Fitting a minibinder to the helices and strands of a glycosyltransferase

This site on a glycosyltransferase from an unclassified Hydrococcus mixes aromatic and aliphatic side chains with charged ones, spread over helices and strands. A partner has to cover nonpolar surface while compensating any polar group that it takes out of water. Here the partner is a 90-residue minibinder. All structures and outcomes are model predictions, and experiments might show different effects on binding.

Target: MRTIVIVDPLWDGHHSTYFKIFAETFLKLDCTVIALCPNPEEMYRWISSHQSIAPEQARLFDAFEFKETASVKLPVKPLRKALSSIRRWRSVAQAVRTVTKKLDKKPDLVFLLG

Starting binder: MKFFPFNVYVFDDEDDDYQVFQFEAVAAAEEEGPEEKEKLKKKFKKSLKKMKKVILKFLKKDSKDGSEEAEKKKDEILEEQVKKLEKEAV

This is the structural model for those sequences.
């Protein structure tokens, strides 16, 4: 059985809808899904109420809060973008390690949205 | 208004065997003309194709049951979900 971590630090616009579709996809493929998103409670409600997901598949779902941090304010736009990307990647990697160690589940794929 | 996908270094500095896949979403601005919207839709469809290939390859590595029926079911599930993603992007 594969363990998928799905990560999206944003929830506005299409983010929440895409996240739900991807989580559903991996659960239907009988994967363990760990969600790192801004609104884990919404994901639990979605999974529990969604008919296409079997109860045994829904038990393979865990969610934890993960949000975008404040952006770096710098006068040079290319440097601001580079530093923001580095901080986001480090934040994602740390969150994945923390959650997977807590759950004692080794991730097989980190699926990054956003 | 071009949307550049962010490239993330796949960086594994531990004994972890996981891969990182970054899904590149492209959003069309409302004031874009029909030709620019069509380019963004094509780019989004290419990203979905790439995603499908990565997921299928990843799931094949896990297979203790390599039957053609199990693989076809996985492909059908994934194709159905790709259609949902395409519909949502409209």
């Amino acid at each position: 059985m594969r363990t998928i971590v799905i990560v999206d630090p944003l929830w506005d616009g299409h983010h929440s809808t895409y996240f739900k579709i991807f989580a559903e996809t991996f659960l239907k493929l009988d994967c363990t899904v760990i969600a790192l998103c801004p609104n884990p409670e919404e994901m639990y409600r979605w999974i529990s109420s969604h008919q296409s997901i079997a109860p045994e598949q829904a038990r393979l779902f865990d969610a934890f809060e993960f949000k975008e941090t404040a952006s770096v304010k710098l006068p040079v736009k290319p440097l601001r973008k580079a530093l923001s990307s580095i901080r986001r990647w480090r934040s994602v990697a740390q969150a994945v390690r923390t959650v997977t160690k807590k759950l004692d589940k080794k991730p097989d794929l980190v699926f990054l949205l956003g | 208004m071009k949307f550049f996908p962010f490239n993330v270094y796949v960086f594994d500095d531990e004994d972890d065997d996981y891969q990182v896949f970054q899904f590149e979403a492209v959003a069309a601005a409302e004031e874009e003309g029909p030709e620019e919207k069509e380019k963004l839709k094509k780019k989004f469809k290419k990203s979905l194709k790439k995603m499908k290939k990565v997921i299928l390859k990843f799931l094949k590595k896990d297979s203790k049951d390599g039957s053609e029926e199990a693989e076809k079911k996985k492909d059908e599930i994934l194709e159905e979900q790709v259609k949902k993603l395409e519909k949502e992007a409209v």

Each trial makes replacements in the reference, the best design so far, and is judged against it. The starting binder is the first reference.

In trial 1, F11M+D62Q is predicted to be neutral. On the binder's first strand, Phe11 rests against target Trp89, whereas Met11 lies against target Val110 and forms a backbone hydrogen bond with it. In a binder loop, Gln62 still touches target Arg2 but lacks the charge for the salt bridge made by Asp62. Gains and losses may cancel, and neither replacement is kept.

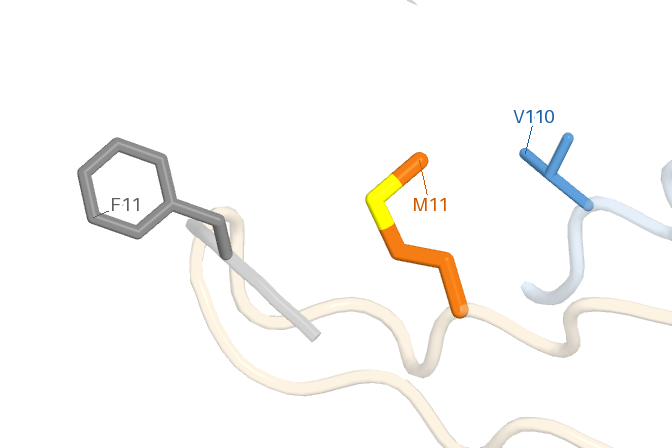
F11M beside target Val110, with the old binder laid onto the new pose, the old side chain gray, the new one orange and the target blue. Dashes in these pictures mark polar contacts in a single prediction; the text goes by what most predictions agree on, which may be fewer bonds.

Trial 2, F6Y+Y18I, is predicted to leave binding about the same. Neither ring at binder position 6 has a steady partner. On the second strand, the smaller Ile18 keeps the contact of binder Tyr18 with target Pro107 but exchanges target Val110 for Lys106, and the pose shifts. The reference stands.

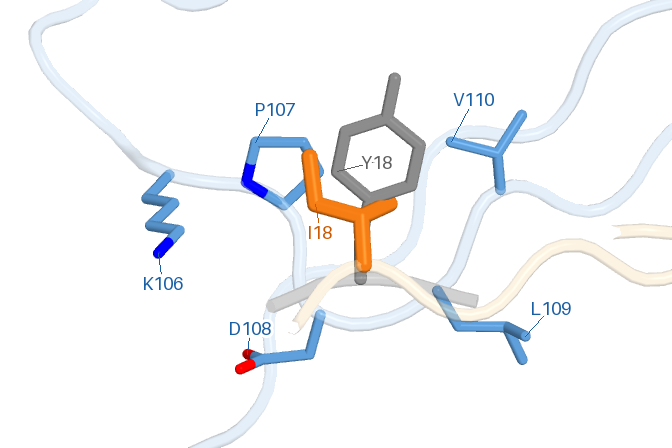
Y18I with target Lys106, Pro107, Asp108, Leu109 and Val110.

E14Y+D15V+E80M, trial 3, is predicted to be tolerated but is not adopted. In a binder loop, Tyr14 reaches target Val96 and Pro107, which Glu14 does not, while position 15 stays unengaged. On the binder's second helix, Met80 gives up the salt bridge from Glu80 to target Lys28. The added nonpolar contact may merely offset that loss.

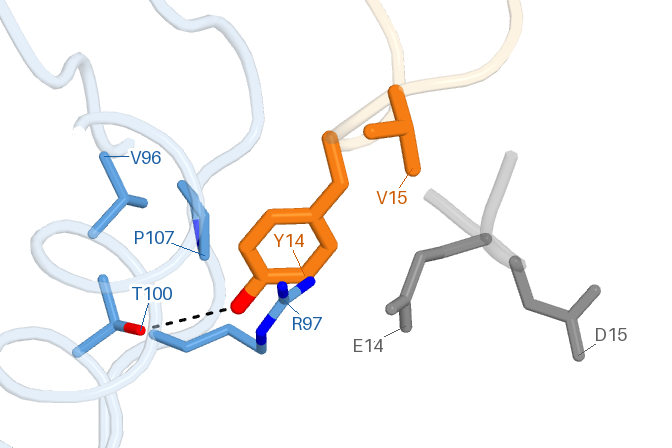
E14Y+D15V with target Val96, Arg97, Thr100 and Pro107, the old binder superposed on the new pose.

For D15E+F44S in trial 4, the predicted effect is neutral, so the reference stays. Binder position 15 remains free of the target. Phe44, on the binder's first helix, only grazes target Tyr18, which may explain why a serine without that contact serves equally well.

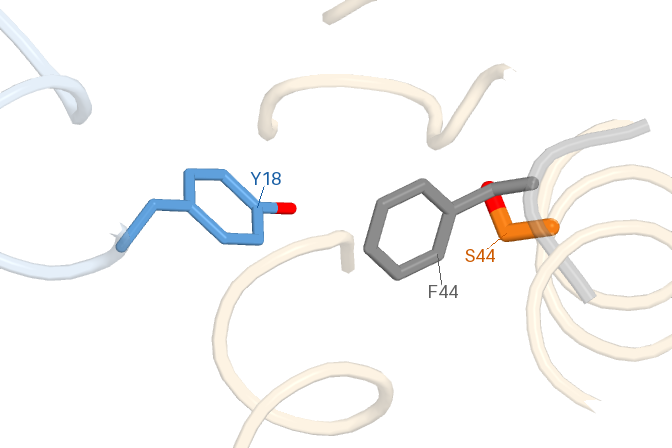
F44S with target Tyr18.

Trial 5 combines F21N+F58M and is predicted to be neutral. Binder position 21 has no steady contact before or after. On the first helix, flexible Met58 fills the place of Phe58 among target Arg2, Ile4, Asp108 and Leu109, and its backbone adds a hydrogen bond to Arg2. An aromatic ring seems unnecessary here, though the pair is not retained.

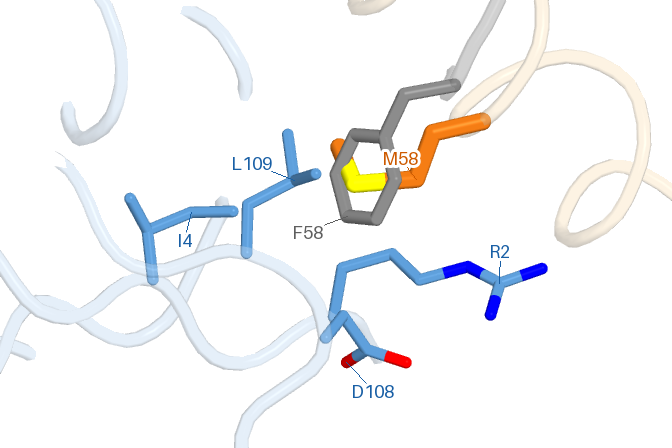
F58M among target Arg2, Ile4, Asp108 and Leu109.

With F21Y+D62N in trial 6, predicted binding is essentially unchanged, as is the reference. Binder Tyr21 finds no partner. Binder Asn62 stays against target Arg2, with a backbone hydrogen bond in place of the salt bridge. As with glutamine, the charge appears dispensable.

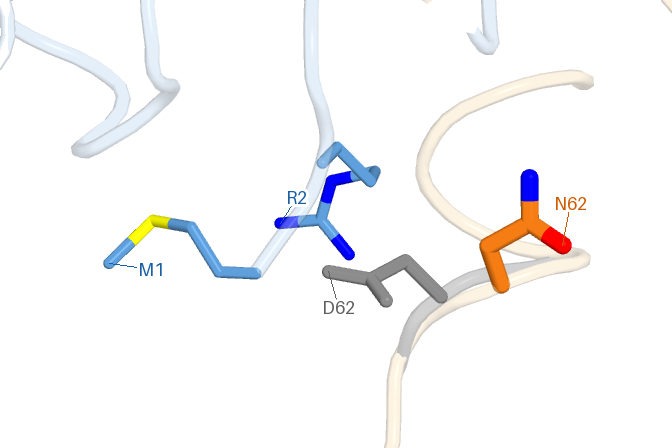
D62N with target Met1 and Arg2.

F11H+F23L is predicted to be tolerated in trial 7. Binder His11 preserves the ring contact with target Trp89 and adds backbone pairing with target Val110, while binder Leu23 just reaches target Phe22. These additions bring no evident advantage, and both replacements are set aside.

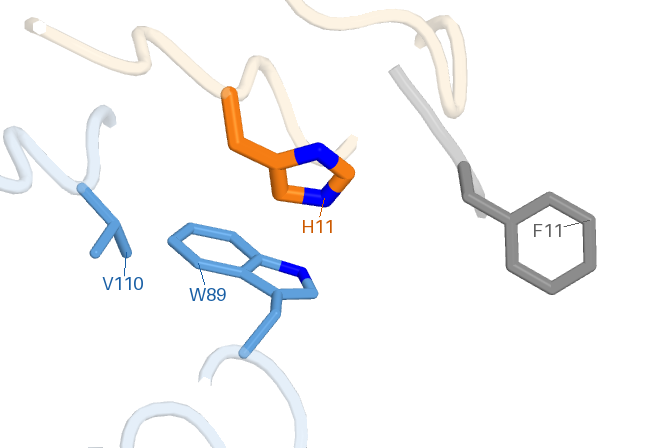
F11H with target Trp89 and Val110, the old binder laid onto the new pose.

The predicted effect of D13E+E14Q, trial 8, is neutral. Neither original loop residue holds the target. The longer binder Glu13 comes near the like charge of target Asp108, and binder Gln14 remains free. A mobile loop may soften the repulsion. The reference is unchanged.

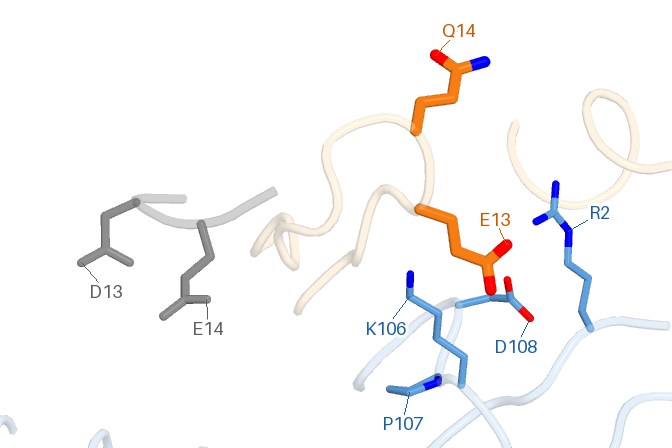
D13E+E14Q with target Arg2, Lys106, Pro107 and Asp108, the old binder superposed on the new pose.

In trial 9, Y9E+V20R is predicted neither to improve nor to impair binding. Binder Tyr9 only brushes target Trp89, whereas Glu9 lies against target Leu112 and pairs with its backbone. Binder Arg20 loses the contact that Val20 makes with Trp89. Better strand pairing may be balanced by lost nonpolar contact, and the starting binder remains the reference.

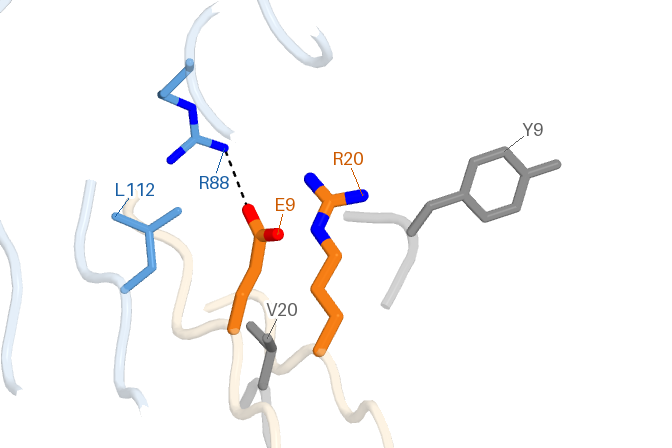
Y9E+V20R with target Arg88 and Leu112, the old binder laid onto the new pose.

Trial 10, N7T+Q81M+E88A, is predicted to improve binding. Binder Thr7 forms a backbone hydrogen bond with target Leu112, where Asn7 has no steady contact. On the binder's second helix, Gln81 hydrogen-bonds to target Glu24, Thr25 and the backbone of Ile21; Met81 instead settles against target Phe22 and Thr25. Binder Ala88 loses the contact of Glu88 with target Thr17, stays beside target Tyr18, and bonds to target His14 through its own backbone. Nonpolar side chains may suit this helical face because they cost less to remove from water, but no single replacement can be credited. This design becomes the reference.

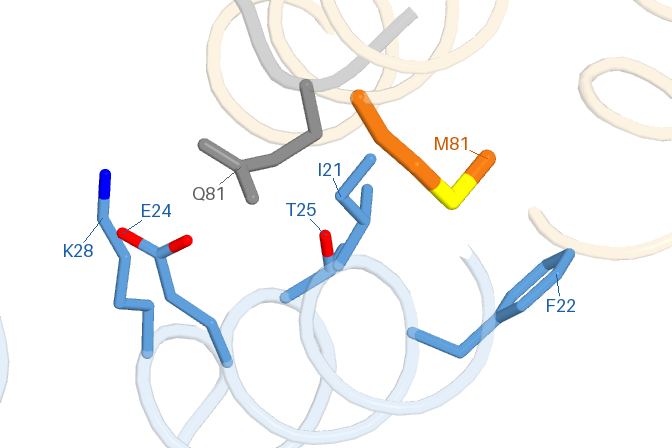
Q81M with target Ile21, Phe22, Glu24, Thr25 and Lys28.

F4R+D62N+K72E, trial 11, is predicted to be neutral and is not carried forward. Binder Phe4 lies against target His15 and Tyr18, while Arg4 only skims target Leu10, His15 and Gly114. Binder Asn62 again forgoes the salt bridge with target Arg2, and position 72 stays unengaged. The contacts do not explain why these losses cost so little.

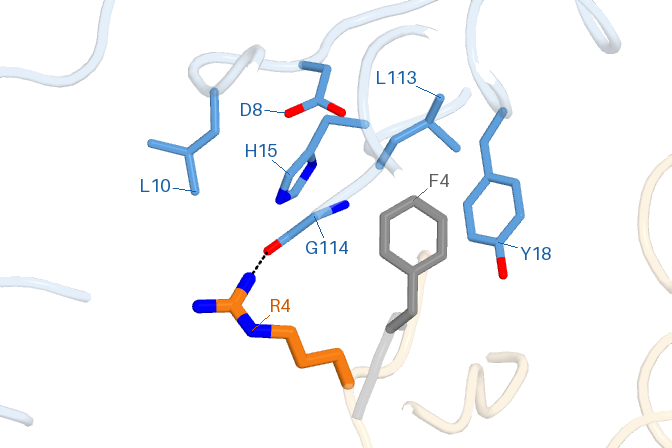
F4R with target Leu10, His15, Tyr18, Leu113 and Gly114.

In trial 12, V8M+E80K+V90M is predicted to be tolerated. Binder Met8 covers target Leu109 and Phe111 as Val8 does, and binder Met90 loses a faint contact with target His14. Binder Lys80 turns the salt bridge with target Lys28 into a meeting of like charges. Together with trial 3, this suggests that the bridge is not essential, although a new one between binder Asp13 and target Arg2 may compensate. The reference holds.

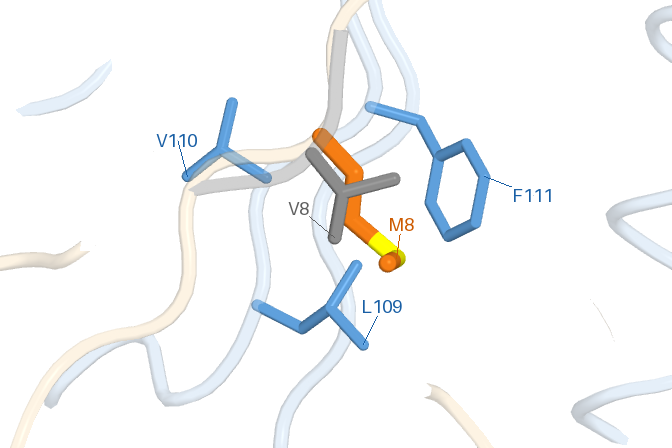
V8M with target Leu109, Val110 and Phe111.

Trial 13, V8T+E14D, has a neutral predicted effect. The more polar binder Thr8 lets go of target Leu109 and Phe111, and binder Asp14 loses a marginal contact with target Lys106. Phe111 still has a partner, now binder Met51 instead of Ile55, which may limit the cost. Neither replacement is kept.

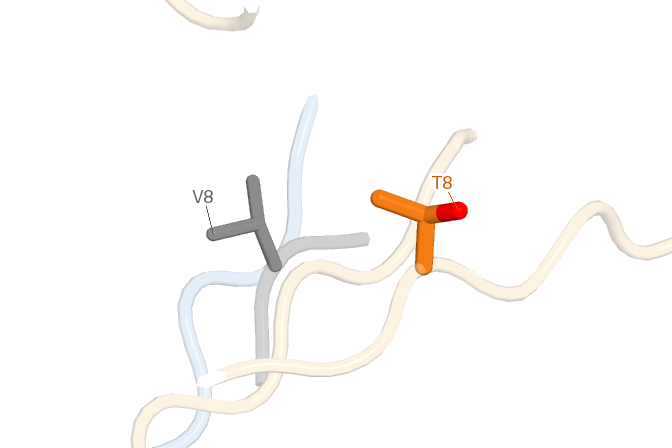
V8T with the old binder laid onto the new pose and no target residue near enough to draw.

F3K+K73R is predicted to be beneficial in trial 14. Binder position 3 has no steady contact with either side chain, and Arg73 on the second helix only grazes target Lys28, so direct contacts do not explain the gain. Elsewhere, binder Phe4 meets target Leu113, binder Phe6 meets target Phe111, and binder Tyr18 hydrogen-bonds to the backbone of target Pro107, while binder Asp16 and Ile55 release target Arg97 and Phe111, respectively. The benefit may come indirectly from better seated strands. Both replacements enter the reference.

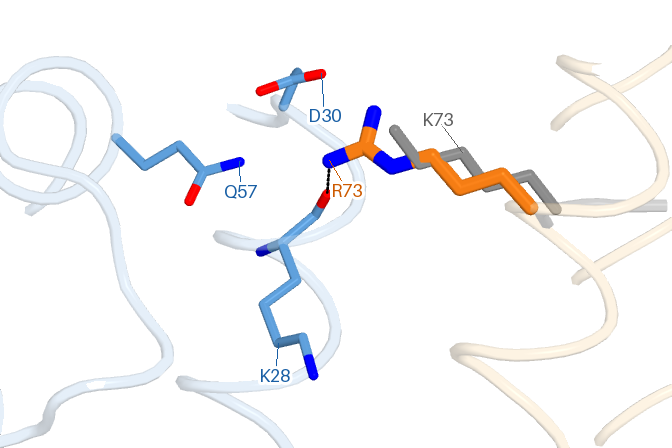
K73R with target Lys28, Asp30 and Gln57.

For P34E+F58M in trial 15, the predicted effect is positive, and both are kept. Position 34, in the binder's first helix, has no steady target contact either way. Binder Met58 retains the neighbors of Phe58, target Arg2, Ile4, Asp108 and Leu109, and the backbones of binder Met58 and Lys61 now hydrogen-bond to Arg2. Since F58M gives no predicted gain alongside F21N in trial 5, the benefit may depend on Glu34 or on the replacements adopted since then.

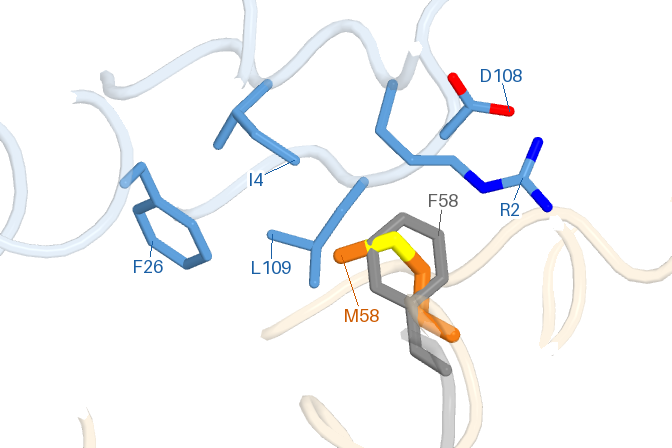
F58M with target Arg2, Ile4, Phe26, Asp108 and Leu109.

Trial 16, V10L+D12I+L85A, is predicted to be deleterious. On the binder's first strand, Leu10 adds target Phe111 to the Leu109 contact of Val10, and Ile12 newly brushes target Asp108 and Leu109. On the second helix, binder Leu85 spans target Tyr18, Ile21 and Phe22, but Ala85 reaches only the tyrosine. The pose shifts, and although backbone pairing grows, binder Phe4 leaves target His15, Tyr18 and Leu113. Lost nonpolar cover is a plausible cause, though L85A is not tested alone. The reference is retained.

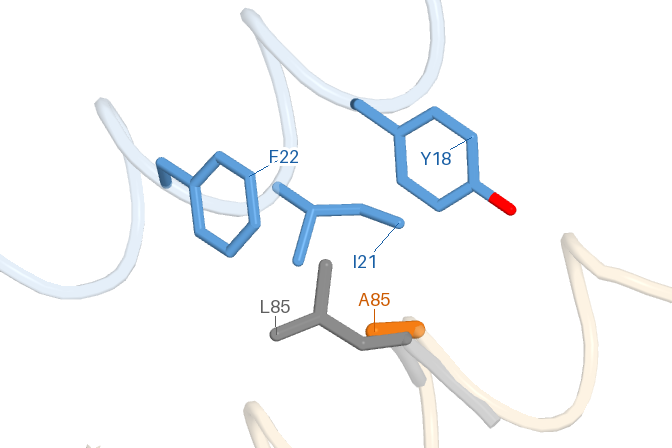
L85A with target Tyr18, Ile21 and Phe22.

The best design is that of trial 15, which carries F3K+N7T+P34E+F58M+K73R+Q81M+E88A. It is predicted to bind far better than the starting binder, and its interface is modelled with confidence.

Final binder: MKKFPFTVYVFDDEDDDYQVFQFEAVAAAEEEGEEEKEKLKKKFKKSLKKMKKVILKMLKKDSKDGSEEAEKRKDEILEEMVKKLEKAAV

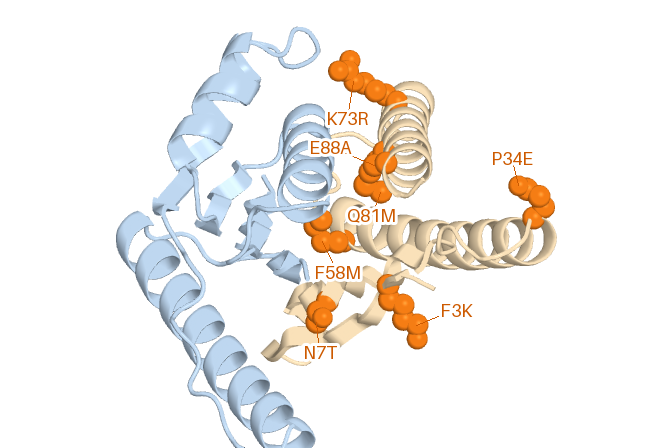
The whole final complex, with the target pale blue, the binder pale orange and side chains that differ from the start as orange spheres.

The predictions favor a binder that pairs a strand with the target and covers the adjoining nonpolar surface. Binder Pro5, Thr7, Tyr9 and Phe11 bond, backbone to backbone, with target Gly114, Leu112, Val110 and Asp108, respectively. Alongside, aromatic rings at binder positions 4 and 6 cover target Tyr18, Phe22, Phe111 and Leu113.

On the binder's helices, the favored side chains are sizable and nonpolar. Met81 and Leu85 lie over target Tyr18, Ile21, Phe22 and Thr25, with a small alanine sufficing at position 88. Binder Met51, Ile55, Leu59 and Ile77 extend the cover to target Phe111, Phe26 and Leu29, and binder Met58 fits beside target Arg2 and Ile4.

Charge seems to matter less, since the salt bridges from binder positions 62 and 80 can be surrendered with little predicted change. The thing to avoid appears to be thinning the nonpolar contact around binder positions 85 and 4, even in exchange for more contact along the strand.